# Designing a minibinder for a DUF503 domain-containing protein from Bacillota

Target sequence: MFAGICRLGLILPEGNSLKEKRNIVKSIIERLRHRFNISIAEVERHDALRRAGIGFAVVSNEKSHLEKLIHSVVNHIELDGRVEIEFIEQEIL

Starting binder: MSKEIFLRIFEEVMDEIEDEMDDDSDDSAYDVIIDVMDDVMSGQPDLDEEDRRELIRAFRKALRFVADIDDDEEIVEKFKEALKEEAEEVFQ

Predicted complex (target, then binder):
Amino acid sequence: MFAGICRLGLILPEGNSLKEKRNIVKSIIERLRHRFNISIAEVERHDALRRAGIGFAVVSNEKSHLEKLIHSVVNHIELDGRVEIEFIEQEIL
Amino acid sequence: MSKEIFLRIFEEVMDEIEDEMDDDSDDSAYDVIIDVMDDVMSGQPDLDEEDRRELIRAFRKALRFVADIDDDEEIVEKFKEALKEEAEEVFQ
């Protein structure tokens, strides 16, 4: 059994209020949770207006499946014009 | 990326958006558009990574223009317009 853990740092464009930032991050998390079979939550960077952190985890019998799933999640986030990905940190256990 | 590949994917995306918006949605049109784009691009077996990144770049630019719009019909309409303009800039 293998587990994939991924942490993404997101940058939001200027012009967003704190309320708008929270709505955007919540929208992304809910969409990813419904589309992918992952455990996902907001992590770190709670007070930075233009930054948010997202973490997710997934299990599989195959490392290659975890790699493909992580790439799929990342590609999906990249389509969202409201955010840019600052960094991606992943580990397979 | 060739203009033919882009226009084919654009047409597939717009057709699928219309189907999804008619069917069912508690989701905003913004979220529906993202899911549709991801579905259509994932179903393209001949799409290489360079073309995929160019498509993502064009799509996210178009989505940015509609990010502040609340009305679902206006989101779809303005997204179509923005994506058409993006295609014209990319290919001429």
């Amino acid at each position: 059994m293998f587990a994939g853990i991924c942490r993404l740092g997101l940058i939001l464009p200027e012009g967003n209020s704190l309320k708008e930032k929270r709505n955007i991050v919540k929208s992304i998390i809910e969409r990813l949770r419904h589309r992918f079979n992952i455990s996902i939550a907001e992590v770190e960077r709670h007070d930075a207006l233009r930054r948010a952190g997202i973490g997710f985890a997934v299990v599989s019998n195959e490392k290659s499946h975890l790699e493909k799933l992580i790439h799929s999640v990342v590609n999906h986030i990249e389509l969202d014009g409201r955010v840019e990905i600052e960094f991606i940190e992943q580990e397979i256990l | 990326m060739s203009k033919e590949i882009f226009l084919r994917i654009f047409e597939e995306v717009m057709d699928e958006i219309e189907d999804e918006m008619d069917d069912d949605s508690d989701d905003s049109a913004y979220d529906v558009i993202i899911d549709v784009m991801d579905d259509v691009m994932s179903g393209q077996p001949d799409l290489d990574e360079e073309d995929r990144r160019e498509l993502i770049r064009a799509f996210r630019k178009a989505l940015r223009f509609v990010a502040d719009i609340d009305d679902d019909e206006e989101i779809v309409e303005k997204f179509k317009e923005a994506l058409k303009e993006e295609a014209e800039e990319v290919f001429q």

All structures and effects on binding described here were computed with a model, not measured.

## The second helix and the loop before it

The first candidate, D38G, was predicted to impair binding severely. In the binder's second helix, D38 had formed a salt bridge with target R35, hydrogen-bonded to H76 and rested against L79. With glycine, the model found no reliable bound arrangement. Glycine offers none of these side-chain interactions and also tends to destabilize helices, so either effect could have contributed.

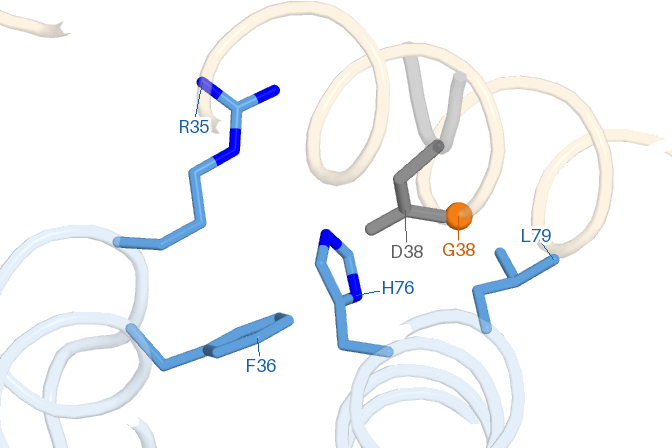
D38G beside target R35, F36, H76 and L79, with the old side chain in gray, the new in orange and target residues in blue. Dashes in these pictures mark polar contacts in a single prediction; the description keeps to bonds found in a majority of the models.

D27F was predicted to be beneficial and became the incumbent. The aspartate, in a binder loop, had made no lasting contact, whereas phenylalanine lay against target E30, R31 and H34. Charged and polar residues still offer surfaces for packing, and the ring probably exploited their aliphatic stems and the flat face of the histidine.

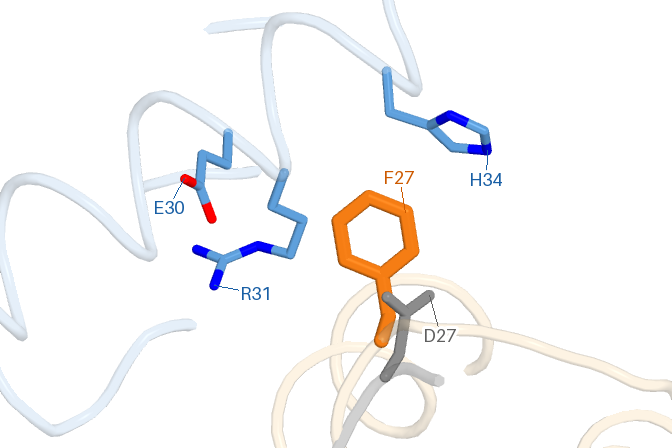
D27F with target E30, R31 and H34.

A large predicted loss followed from I34M, in the second helix. Isoleucine had packed against target R31, H76 and D80. Methionine kept the last two and reached L79, as did binder M41, but it left R31, and binder F27 lost target E30. Hydrophobicity alone was evidently insufficient, and the compact, branched shape of isoleucine may have mattered.

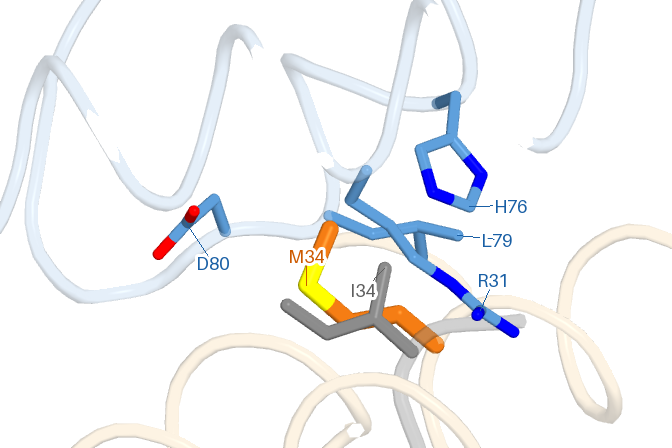
I34M with target R31, H76, L79 and D80.

## Contacts with the target's helices and the D80 loop

R60F, in the binder's third helix, gave a far poorer predicted binder. Arginine had hydrogen-bonded to the backbone of target E78, D80 and V83, formed a salt bridge with E84 and lain against L79 and G81. The phenylalanine candidate could not be placed with confidence. A guanidinium group can donate hydrogen bonds to several carbonyls at once, which a phenyl ring cannot do.

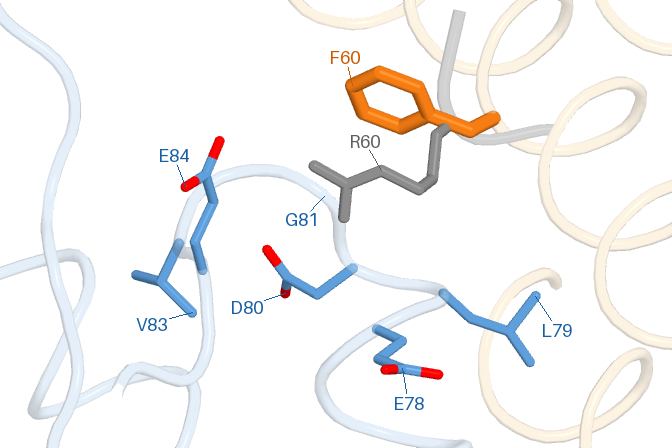
R60F with target E78, L79, D80, G81, V83 and E84.

The change D35P was predicted to be strongly deleterious. Binder D35 had paired with target R35, hydrogen-bonded to H76 and touched R31, and no dependable complex emerged without it. Proline removed the charge and probably also distorted the second helix, since it lacks a backbone amide hydrogen.

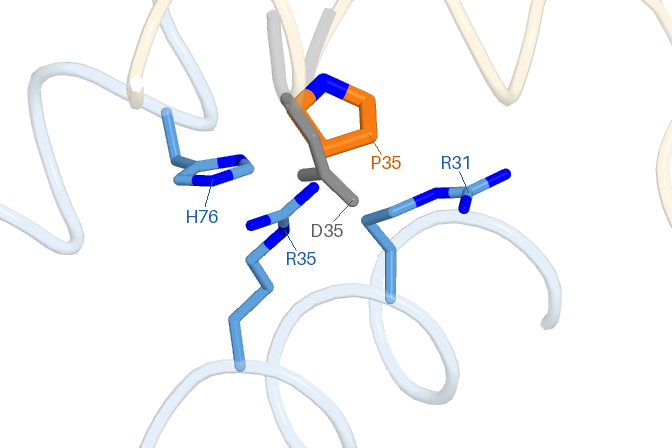
D35P with target R31, R35 and H76.

With I34N, predicted binding fell steeply. The isoleucine's packing against target R31, H76 and D80 gave way to an uncertain binding mode. Asparagine is similar in size but polar, and burying its amide may have been costly. Together with the methionine result, this suggested a need for both nonpolar character and the right shape.

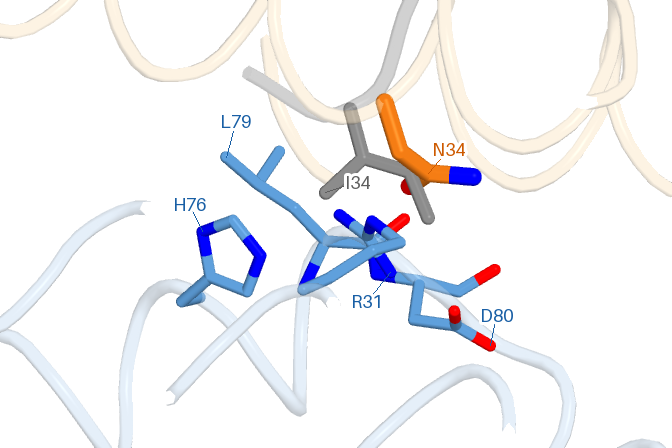
I34N with target R31, H76, L79 and D80.

D31N was predicted to impair binding. From the second helix, binder D31 had made a salt bridge with target R31 and a hydrogen bond to target S27. Asparagine still touched R31 and hydrogen-bonded to it, but the salt bridge and the S27 bond were gone, and binder D35 no longer touched R31. Because the two side chains are nearly identical in shape, the lost charge was the likely cause.

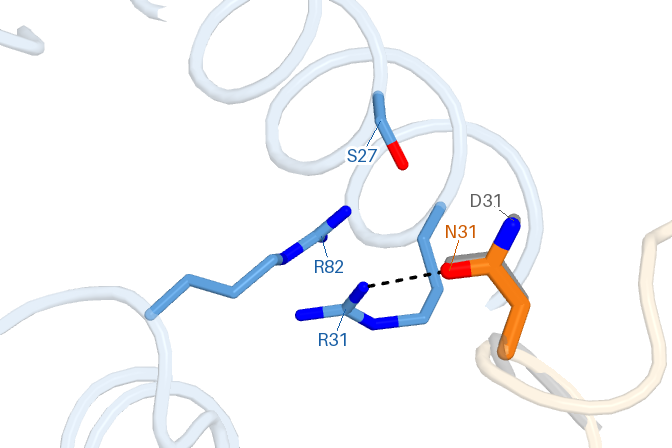
D31N with target S27, R31 and R82.

F59K brought a large predicted loss. This third-helix phenylalanine had only grazed target L79, yet the lysine candidate had no convincing placement on the target. So faint a contact does not explain the result. F59 may have supported the binder's own core, where a charge would be poorly tolerated.

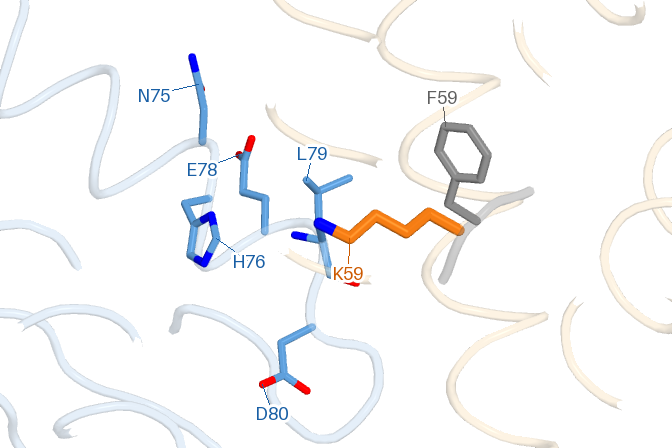
F59K laid onto the incumbent's pose, with target N75, H76, E78, L79 and D80.

Y30N, in the second helix, was a much poorer predicted binder. Tyrosine had hydrogen-bonded to target D80 and the G81 backbone while packing against D80 and R82. Asparagine retained only the R82 contact, and was presumably too short to do both jobs. Elsewhere, binder F27 lost target E30 and H34, and binder A67 lost target R82.

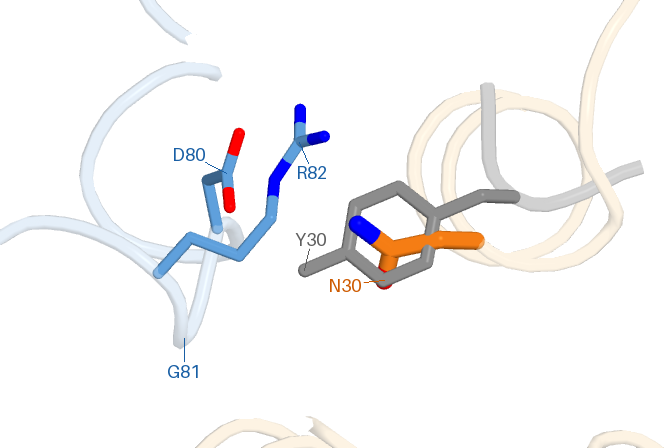
Y30N with target D80, G81 and R82.

## The patch around target R31

F27Y was predicted to be deleterious. Like phenylalanine, tyrosine lay against target R31 and H34, but it no longer touched E30. Its hydroxyl gained no hydrogen bond to the target and may have nudged the ring out of its preferred position.

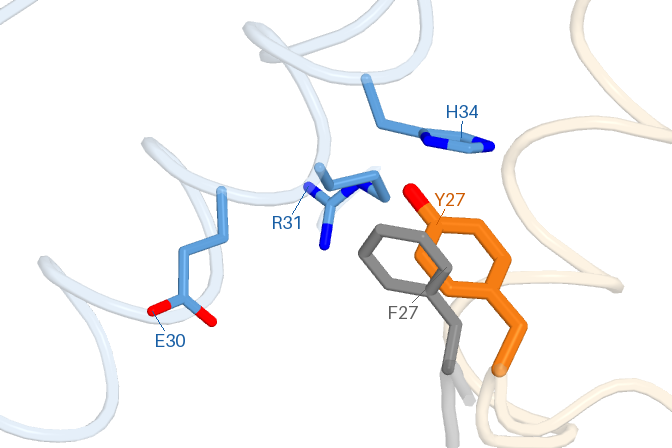
F27Y with target E30, R31 and H34.

For D31T, the predicted loss was large. Threonine still touched target R31 but made neither the aspartate's salt bridge nor its hydrogen bond to S27. Binder F27 also lost target E30, Y30 lost its packing on D80, and D38 lost its hydrogen bond to H76. Both neutral replacements had thus fared worse than aspartate, and threonine, which lacked even asparagine's bond to R31, fared worse of the two.

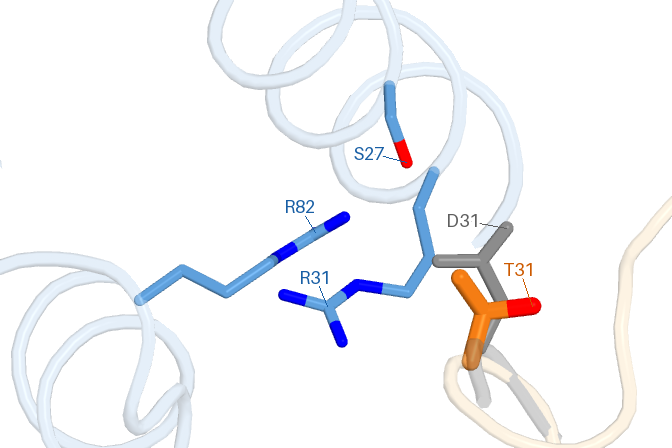
D31T with target S27, R31 and R82.

## The surface around target L79 and G81

R64H, in the third helix, was a poorer predicted binder. Arginine had rested against target G81, whereas histidine made no persistent contact, and binder Y30 stopped packing on target D80. The shorter side chain probably could not span the gap to the target loop.

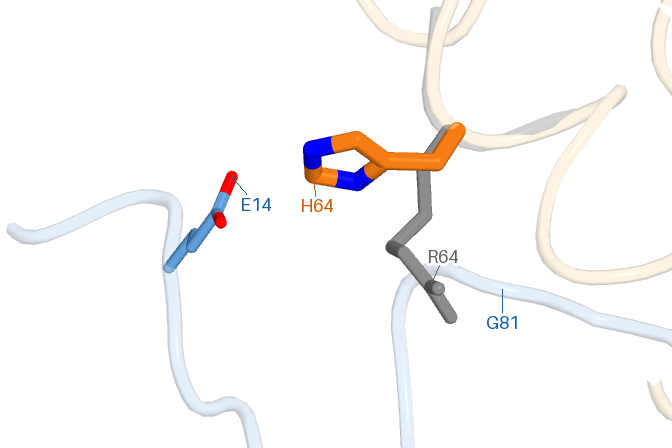
R64H with target E14 and G81.

D38Y was predicted to impair binding, though less than glycine had. Tyrosine kept the packing against target R35, H76 and L79, added F36, S72 and N75, and hydrogen-bonded to S72. However, it gave up the salt bridge to R35 and the hydrogen bond to H76. A broader footprint apparently did not repay the loss of these well-matched polar interactions.

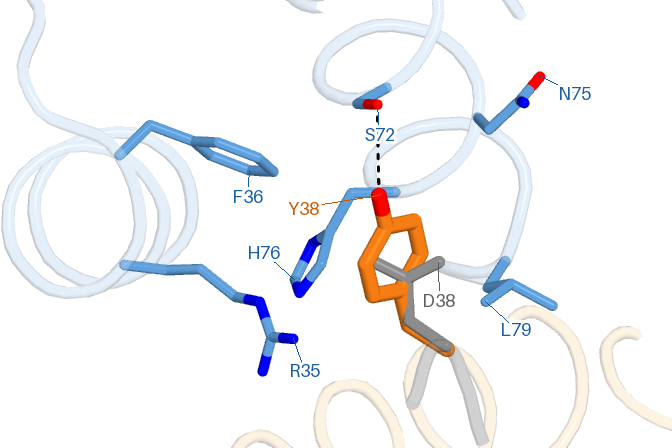
D38Y with target R35, F36, S72, N75, H76 and L79.

L63W was predicted to be highly deleterious. The third-helix leucine had only brushed target L79 and G81, while tryptophan pressed against G81 and R82. New salt bridges joined binder R53 to target E78 and binder R64 to target E84, and binder I56 touched E78. Against this, binder Y30 lost both its hydrogen bond and its packing with target D80, and F27 lost E30. The bulky indole may have crowded Y30 and shifted the interface.

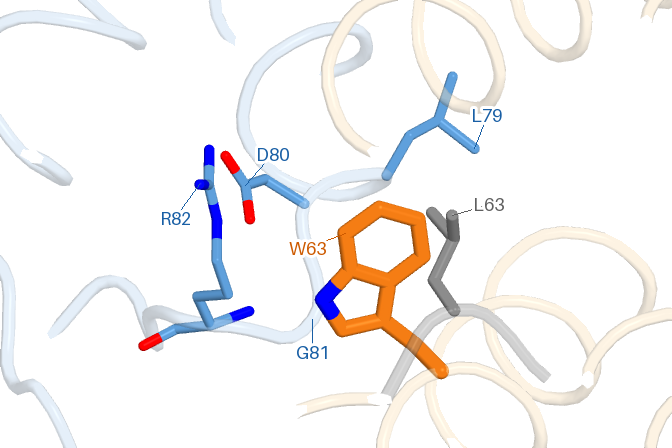
L63W with target L79, D80, G81 and R82.

R60M also caused a large predicted loss. Methionine barely reached target E78 and L79, and replaced neither the arginine's backbone hydrogen bonds nor its salt bridge. Binder D31 gained a salt bridge to target R82 and I34 reached L79, but Y30 lost its packing on D80. With neither an aromatic nor a flexible nonpolar residue able to substitute, the guanidinium group appeared to be the important feature.

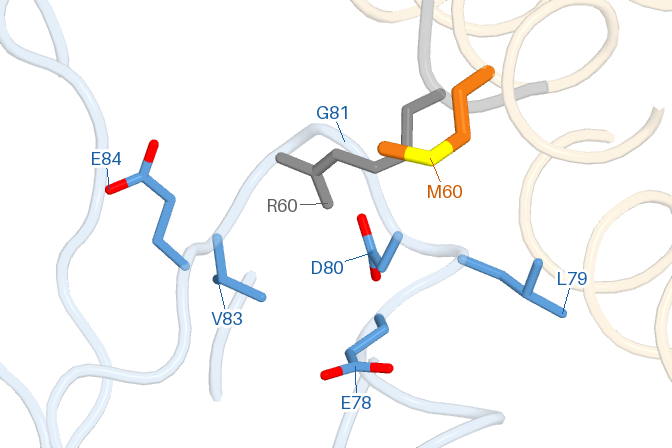
R60M with target E78, L79, D80, G81, V83 and E84.

## The binder's loops

Predicted binding declined with F27W. Tryptophan kept the phenylalanine's contacts with target R31 and H34 but, like tyrosine, missed E30. Binder I34 and M41 gained contact with target L79, and I56 with E78, without making up the difference. The site seemed to suit a plain phenyl ring better than a larger aromatic group.

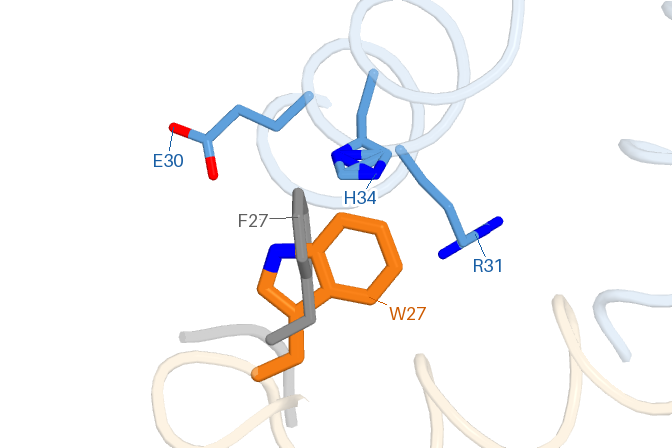
F27W with target E30, R31 and H34.

F27E yielded a poorer predicted binder. Glutamate gave up the packing against target E30, R31 and H34 and, like the original aspartate, found no stable partner. Binder R60 newly touched target E78, with no net benefit. Although an arginine was nearby, this position appeared to reward packing over negative charge, perhaps partly because target E30 would repel an acid.

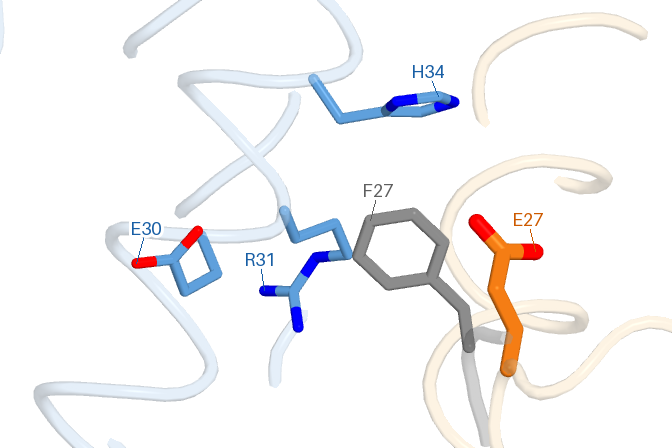
F27E with target E30, R31 and H34.

D68K was predicted to improve binding and became the incumbent. The aspartate, in the loop after the third helix, had made no sustained contact, whereas lysine formed a salt bridge with target E20. Binder I34 also gained contact with target L79 as R60 lost it. The long, positive side chain probably helped by reaching an acidic residue that the binder had left unpaired.

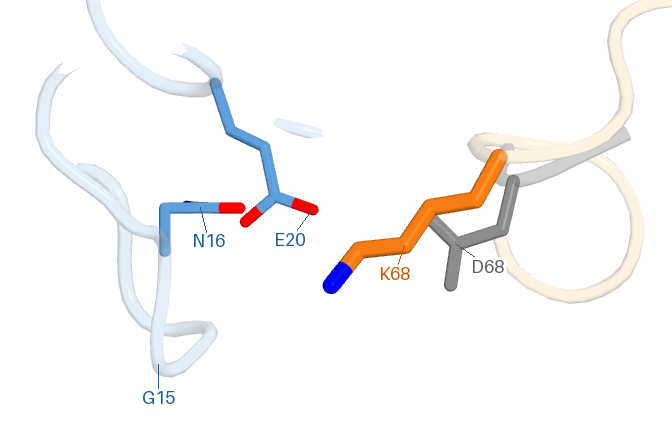
D68K with target G15, N16 and E20.

## What the target asks of a binder

The best design carried D27F and D68K and was a far better predicted binder than the starting sequence.

Final binder: MSKEIFLRIFEEVMDEIEDEMDDDSDFSAYDVIIDVMDDVMSGQPDLDEEDRRELIRAFRKALRFVAKIDDDEEIVEKFKEALKEEAEEVFQ

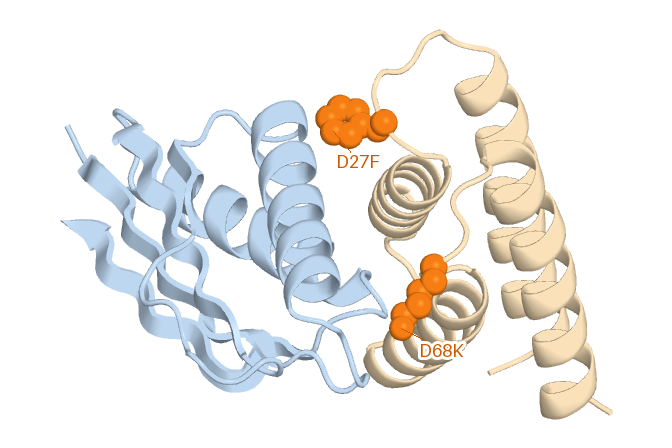
The final complex, with the target in pale blue, the binder in pale orange and the changed side chains as orange spheres.

Along the binder's second helix, the predictions favored acids facing the target's arginines: D31 opposite R31, and D35 and D38 opposite R35 and H76. Binder D39 also paired with target R35, but was not varied. Among these acids, position 34 favored a compact, branched hydrophobe, and position 30 a tyrosine that both packed against and hydrogen-bonded to target D80.

In the third helix, they favored R60 for its hydrogen bonds to the target backbone at E78, D80 and V83, along with the long R64 against target G81 and the nonpolar F59 and L63 near target L79. Both predicted gains came from loop positions that had lacked a partner: phenylalanine at 27 against target E30, R31 and H34, and lysine at 68 against target E20.

The predictions argued against neutralizing the paired charges, putting glycine or proline in the second helix, making positions 34 or 59 polar, and adding bulk at 27, 38 or 63. New contacts were expected to help when the established interactions largely survived, and did not compensate for losing them.